Substitutions in a minibinder against a bacterial YCII-related domain-containing protein

Target sequence: MPEYLLLMHNDIPQRGEEGNANAWGDYLGGLQAADILEGGSAIGTGICVRKQGVAPPIAAHLSGYLRIQAEDLDEARTYLVGNPVYEAGGTVEIRELPRTD

Starting minibinder sequence: HNVPGDTPEEQEEREILYGIVREQIKILRDFLMDEEKYSKEDVIKLAKQMLKARGLMKKIERDPDIKKLKKEVKELTKSFIKLMKKVLSN

The predicted pose of the binder on its target:
Amino acid sequence: MPEYLLLMHNDIPQRGEEGNANAWGDYLGGLQAADILEGGSAIGTGICVRKQGVAPPIAAHLSGYLRIQAEDLDEARTYLVGNPVYEAGGTVEIRELPRTD
Amino acid sequence: HNVPGDTPEEQEEREILYGIVREQIKILRDFLMDEEKYSKEDVIKLAKQMLKARGLMKKIERDPDIKKLKKEVKELTKSFIKLMKKVLSN
Repeated sequence: MPEYLLLMHNDIPQRGEEGNANAWGDYLGGLQAADILEGGSAIGTGICVRKQGVAPPIAAHLSGYLRIQAEDLDEARTYLVGNPVYEAGGTVEIRELPRTD
Repeated sequence: HNVPGDTPEEQEEREILYGIVREQIKILRDFLMDEEKYSKEDVIKLAKQMLKARGLMKKIERDPDIKKLKKEVKELTKSFIKLMKKVLSN
């Protein structure tokens, strides 16, 4: 089954409106119970590095990621319902993780 | 709902799970065809029910009818996305 990356942004319109621990627990628990959650983490600060020259700045707008299974992008999109960032009006970016057999 | 190599007990369990999946699909279809206004809570409930159905379908992945079930859920997913846009949009 294909995998998708959910990238939570830090652009919630009203600061402090992101979900609490209970909302995240309910959301992640549902994905786990359906056996579609493969992993995830908060994303903190960092650096960009290149061998030579000036590297671009980090993608500072990213606050976390989830790795999920879905048949296609339409299915993956439905997994935003209940996501605390999405429900608070923030952005969740959905990217396919293509297989590299 | 025969899968080669299954014991009679495994076949019975799979038939029960198939029936549960069919009922979940029917419930989802009936909700999505309703002309009533949906609350945010209704959409969240429907999303959870779709997620449960998909989880159960993974348990019967070897069922000969799994492709048909996946097609039905794919169509419900399109209808659900329209509902998401209507109810949960900013």

All structures and binding effects here are computed rather than measured, and they may be mistaken.

1. The first design carries M50S, in the binder's second helix, and computed binding goes up. M50 has no lasting contact with the target, and the serine only grazes target Y79, but the whole binder settles into a shifted position. On its first helix, R22 gains a salt bridge to target E71, while R29 pairs with target D72 and rests against D74. In exchange, binder I44, L51 and R54 lose packing against target V81, L31 and E75, respectively. The benefit probably comes from this repositioning, which a smaller side chain may allow. This design becomes the parent sequence.

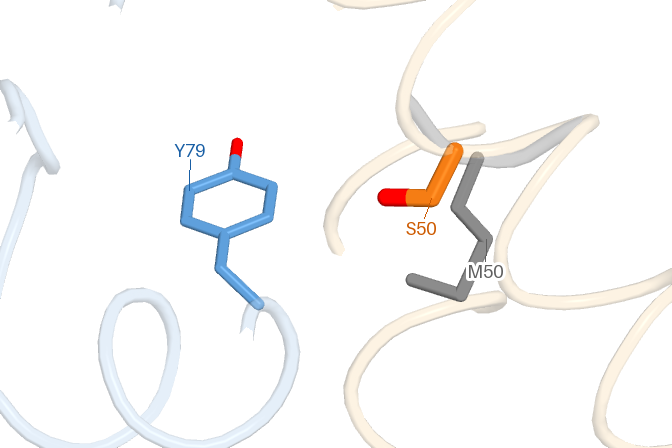
M50S beside target Y79, with the old side chain in gray, the new one in orange and the target's residues in blue. Each close-up shows one of several predicted models, with close polar atoms joined by dashes; the text counts only contacts that most of the models share.

2. L32I, in the binder's first helix, comes out far behind in the prediction. The parent's L32 lies against target T78, whereas the isoleucine design has no reliable placement on the target. The two side chains are equally large and both hydrophobic, but isoleucine branches next to the backbone and is less at ease in a helix. Shape therefore seems to matter here, and L32 stays.

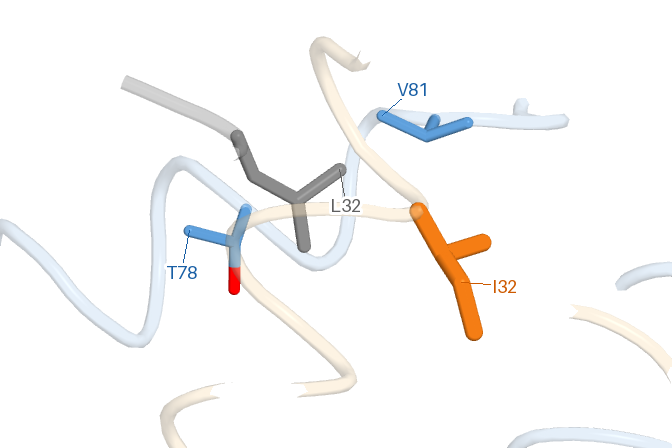
L32I laid onto the parent's pose, with target T78 and V81.

3. With R54F in the second helix, computed binding drops steeply. In the parent, R54 lies along target M1 and I36 and forms salt bridges with E71 and E75. Arginine suits such a mixed surface, offering a hydrocarbon stem to the nonpolar residues and a positive tip to the acids. Phenylalanine is rigid and uncharged, which may explain why no dependable complex emerges. The substitution is dropped.

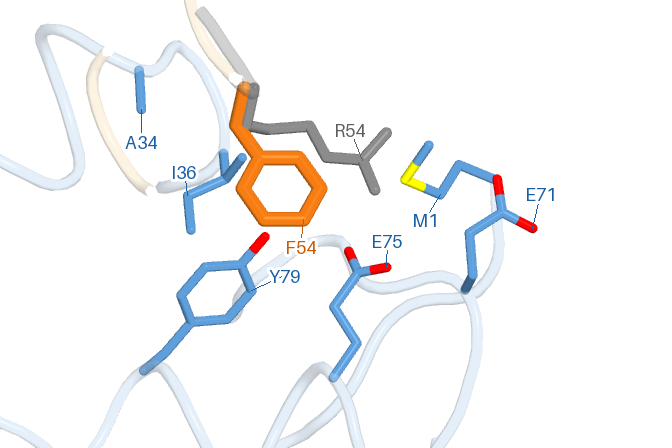
R54F among target M1, I36, E71 and E75.

4. This design combines Y18I in the first helix with L51Y in the second, and it falls far behind the parent in the prediction. Y18 only brushes target E71, while L51 nestles against target G30, A34 and Y79. After the substitutions, the binder cannot be placed with any certainty. A bulky tyrosine could crowd the patch that leucine fits, but the effect of Y18I cannot be separated from it. Neither is kept.

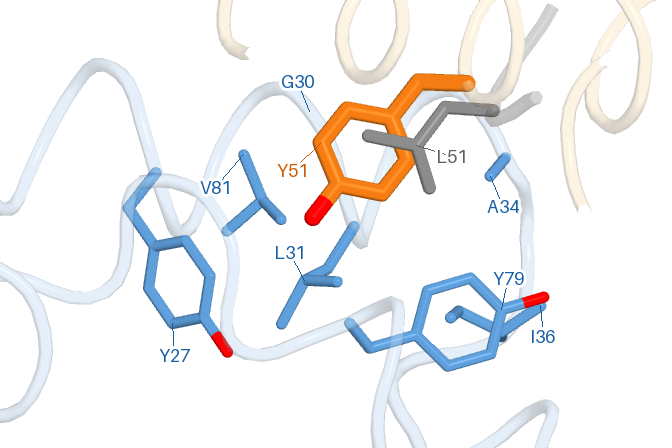
L51Y with target G30, L31, A34, I36 and Y79.

5. Pairing M33D in the first helix with V43I in the second sends computed binding sharply down. The parent's M33 rests against target D74 and R77, and its V43 against target V81; the new design yields no trustworthy arrangement. Aspartate would put a short, negative side chain near the negative D74, and isoleucine would add bulk beside V81. Either could be responsible, and both are discarded.

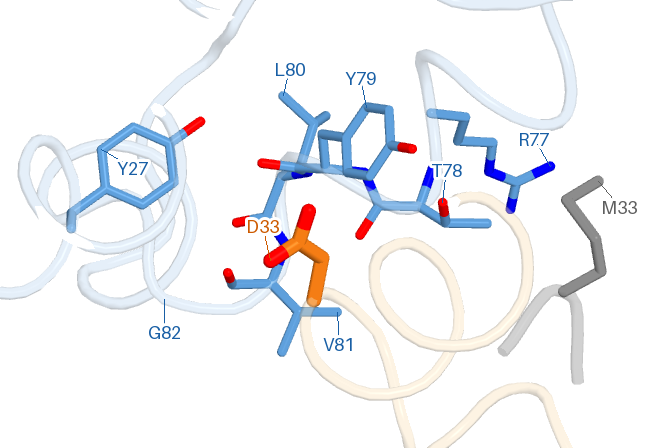
M33D laid onto the parent's pose, near target R77, T78 and V81.

6. I44R and K58R, both in the second helix, leave computed binding about level. The faint contact between binder I44 and target V81 disappears with arginine. At position 58, arginine does what lysine does, leaning on target D35 and hydrogen bonding to its backbone and to Q69, and it adds a salt bridge with D35. That addition brings no net gain for the pair, so the parent sequence is unchanged.

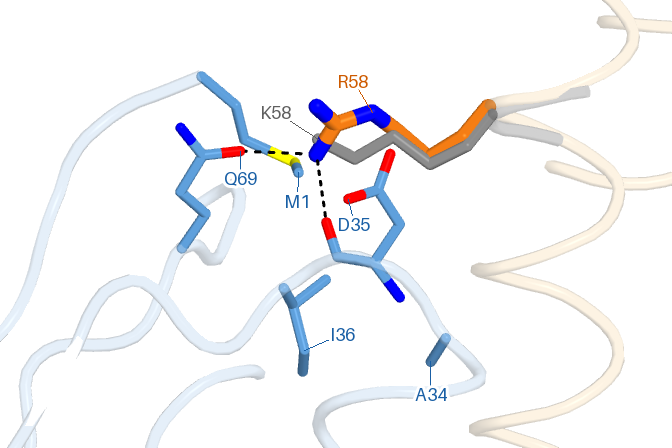
K58R next to target D35 and Q69.

7. The design with V43A and M57A, both in the second helix, comes out ahead in the prediction. V43 sits against target V81, which the smaller alanine hardly reaches, and position 57 has no persistent target contact before or after. The new contacts appear elsewhere: binder L32 and E35 both meet V81, although E35 also comes near the like-charged target E87. Trimming side chains may let this end of the binder settle closer, and alanine favors helices, but neither substitution can be credited alone. Both enter the parent sequence.

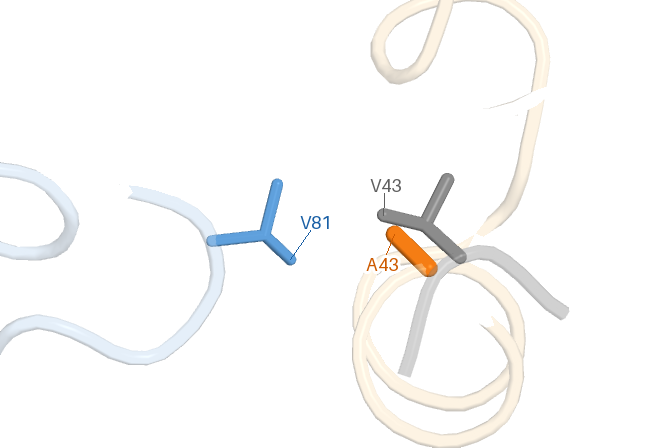
V43A beside target V81.

8. M33I makes no real difference to computed binding. Isoleucine lies against target D74 and R77 just as methionine does, and binder R29 picks up a contact with target E75. Although these neighbors are charged, their side chains have carbon portions that a nonpolar residue can lean on, and either residue seems able to do so. The parent keeps M33.

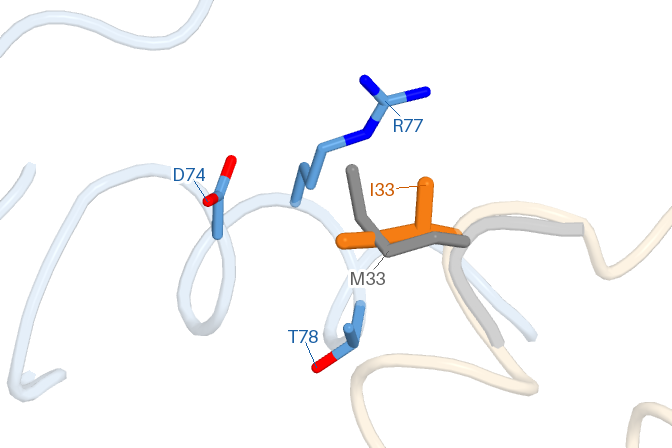
M33I with target D74, R77 and T78.

9. Computed binding goes down with R54T. The arginine touches target M1, I36 and E71 and forms salt bridges with E71 and E75, whereas the short threonine reaches only target A34. Binder K58 also loses its contact with target M1 and the salt bridge it makes to D35 in the current parent, and a new contact between binder R29 and target E75 does not compensate. Together with R54F, this suggests that the position needs a long, positive side chain. R54 is retained.

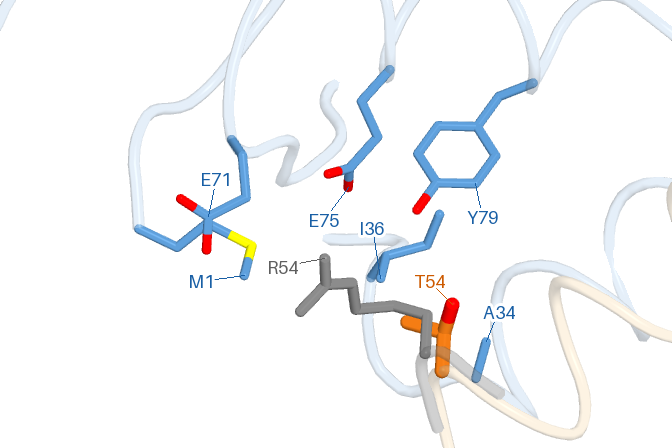
R54T among target M1, A34, I36, E71 and E75.

10. E35Q, in the loop between the binder's first two helices, comes out behind in the prediction. E35 lies against target V81 and Y86 and hydrogen bonds to Y86, but it is also close to the negative target E87. Glutamine removes that like-charge pairing and keeps the interactions with Y86, yet loses the V81 contact. That loss, or a weaker hydrogen bond from a neutral amide, may outweigh any relief from repulsion. The glutamate stays.

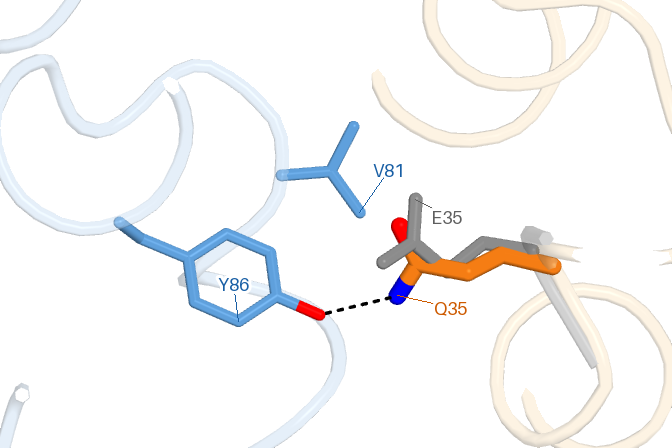
E35Q beside target V81 and Y86.

11. L32F brings a large fall in computed binding. L32 now fits against both target T78 and V81, and with phenylalanine in its place no convincing binding mode is found. The ring may be too large and flat for the space. Since isoleucine also fares badly, hydrophobicity alone appears insufficient here, and the parent keeps its leucine.

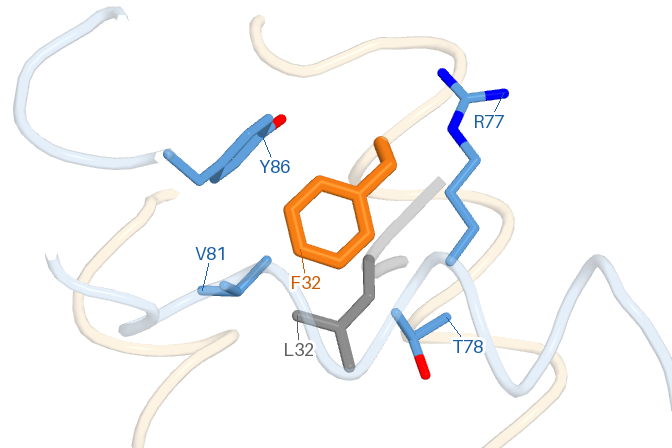
L32F laid onto the parent's pose, with target R77, T78, V81 and Y86.

12. Together, E35L in the loop and R54N in the second helix put the design far behind in the prediction. Its position on the target is too uncertain to assign contacts. Leucine cannot supply the hydrogen bond from binder E35 to target Y86, and asparagine lacks the length and charge that R54 brings to target E71 and E75. Both losses are plausible causes, in unknown proportion, and neither substitution is carried forward.

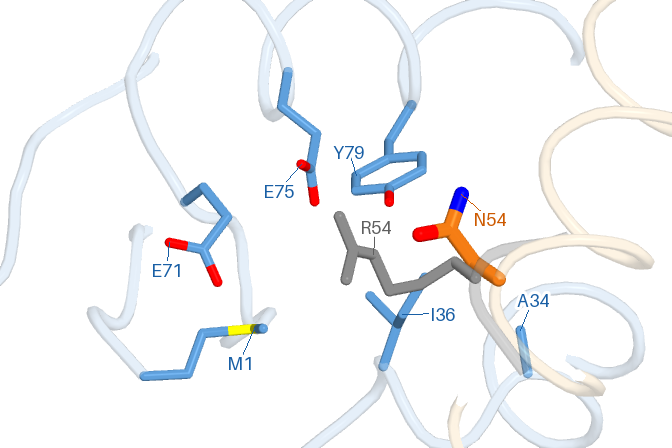
R54N among target M1, I36, E71 and E75.

13. Under E35W, computed binding goes down. Tryptophan preserves the glutamate's contacts with target V81 and Y86, including a hydrogen bond to Y86, and also reaches R77. Binder R54 gains packing against target E75 and a hydrogen bond to Y79. However, binder R29 comes away from target D74 and T78, and L32 from V81, so the large ring may displace the first helix. As with glutamine, removing the negative charge near target E87 yields no net benefit, and E35 remains.

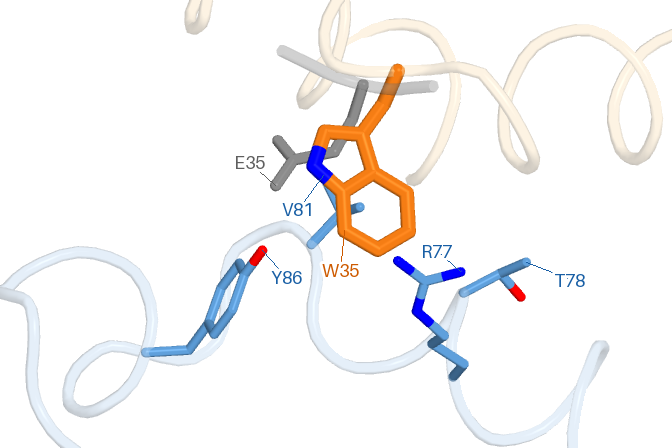
E35W with target R77, T78, V81 and Y86.

14. G55R, in the second helix, finishes roughly even with the parent in the prediction. Glycine scarcely meets target A34, while arginine lies across A33 and A34. Elsewhere contacts are traded: binder R29 forms a salt bridge with target D74 but loses packing against D74 and T78, both R29 and R54 gain packing against target E75, and R54 leaves target M1. The position evidently has room for a large side chain without profiting from this one, so G55 is kept.

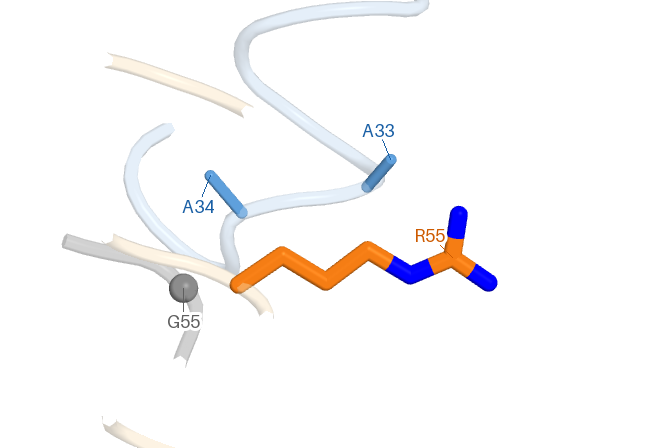
G55R beside target A33 and A34.

15. With A47V in the second helix, computed binding goes up. Alanine contacts only target V81, whereas valine spans V81 and Y79. Binder R29 also gains a contact with target E75, while L32 loses its contact with V81. The added methyl groups probably fill spare room over this nonpolar patch without crowding it. V47 joins the parent sequence.

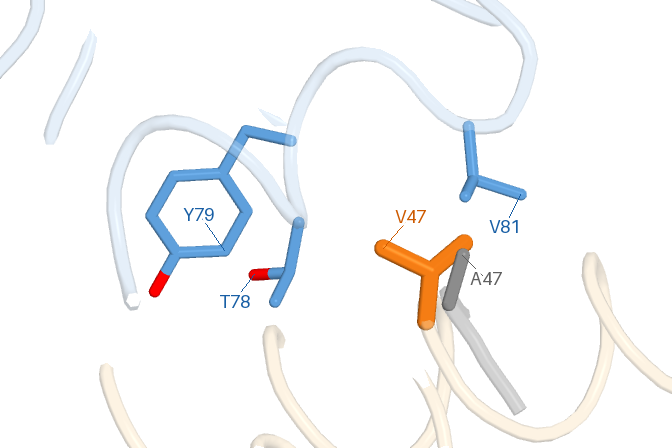
A47V with target T78, Y79 and V81.

16. M33K in the first helix and E35P in the loop together lower computed binding greatly, and no credible complex is obtained. Lysine would place a positive charge where methionine rests against target D74 and the positive R77. Proline would constrain the loop and remove the hydrogen bond to target Y86. The two effects cannot be told apart, and the parent sequence stands.

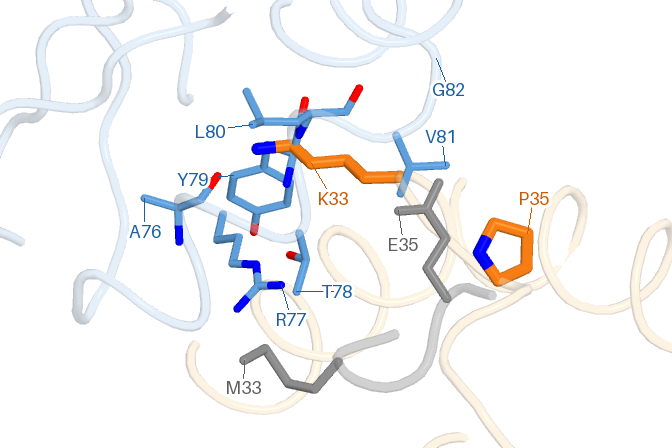
M33K and E35P laid onto the parent's pose, near target R77, T78, Y79 and V81.

The best design carries M50S, V43A, M57A and A47V. It comes out far ahead of the starting sequence in the prediction, with a confidently modelled interface.

Final sequence: HNVPGDTPEEQEEREILYGIVREQIKILRDFLMDEEKYSKEDAIKLVKQSLKARGLAKKIERDPDIKKLKKEVKELTKSFIKLMKKVLSN

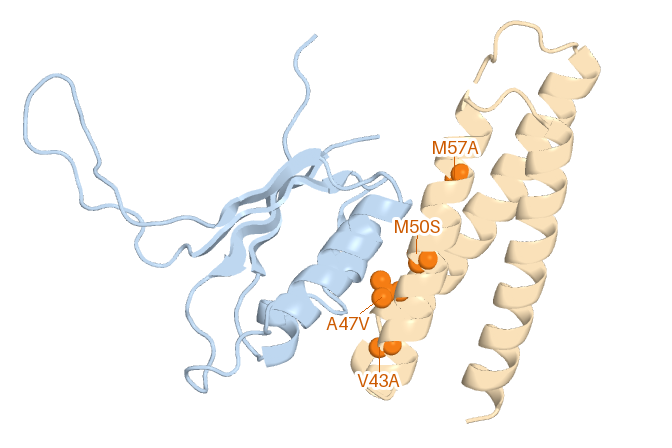
The whole final complex, with the target in pale blue, the binder in pale orange and the side chains that differ from the start as orange spheres.

For this target, the predictions favor closely fitted nonpolar side chains at the center of the interface. Binder L51 covers target G30, L31, A34, I36 and Y79, V47 spans target Y79 and V81, and L32 meets target T78. Position 33 accepts methionine or isoleucine against target D74 and R77. Small residues are favored at position 50 and, tested as a pair, at 43 and 57, apparently because of how the rest of the binder then sits.

Along the target's acidic edge, the predictions favor long, positive side chains. Binder R54 pairs with target E71 and E75, R22 with E71, R29 with D72, and K58 and R62 with D35; of these, R54 has the clearest support from substitutions. In the binder's loop, glutamate at 35 hydrogen bonds to target Y86 and is preferred to glutamine or tryptophan despite the nearby target E87.

The predictions argue against isoleucine or phenylalanine at 32 and against short or uncharged residues at 54. Tyrosine at 51 and charges at 33 are also suspect, though they appear only alongside other substitutions. Extra contacts from arginine at 55 or 58 bring no clear predicted gain in the designs that carry them.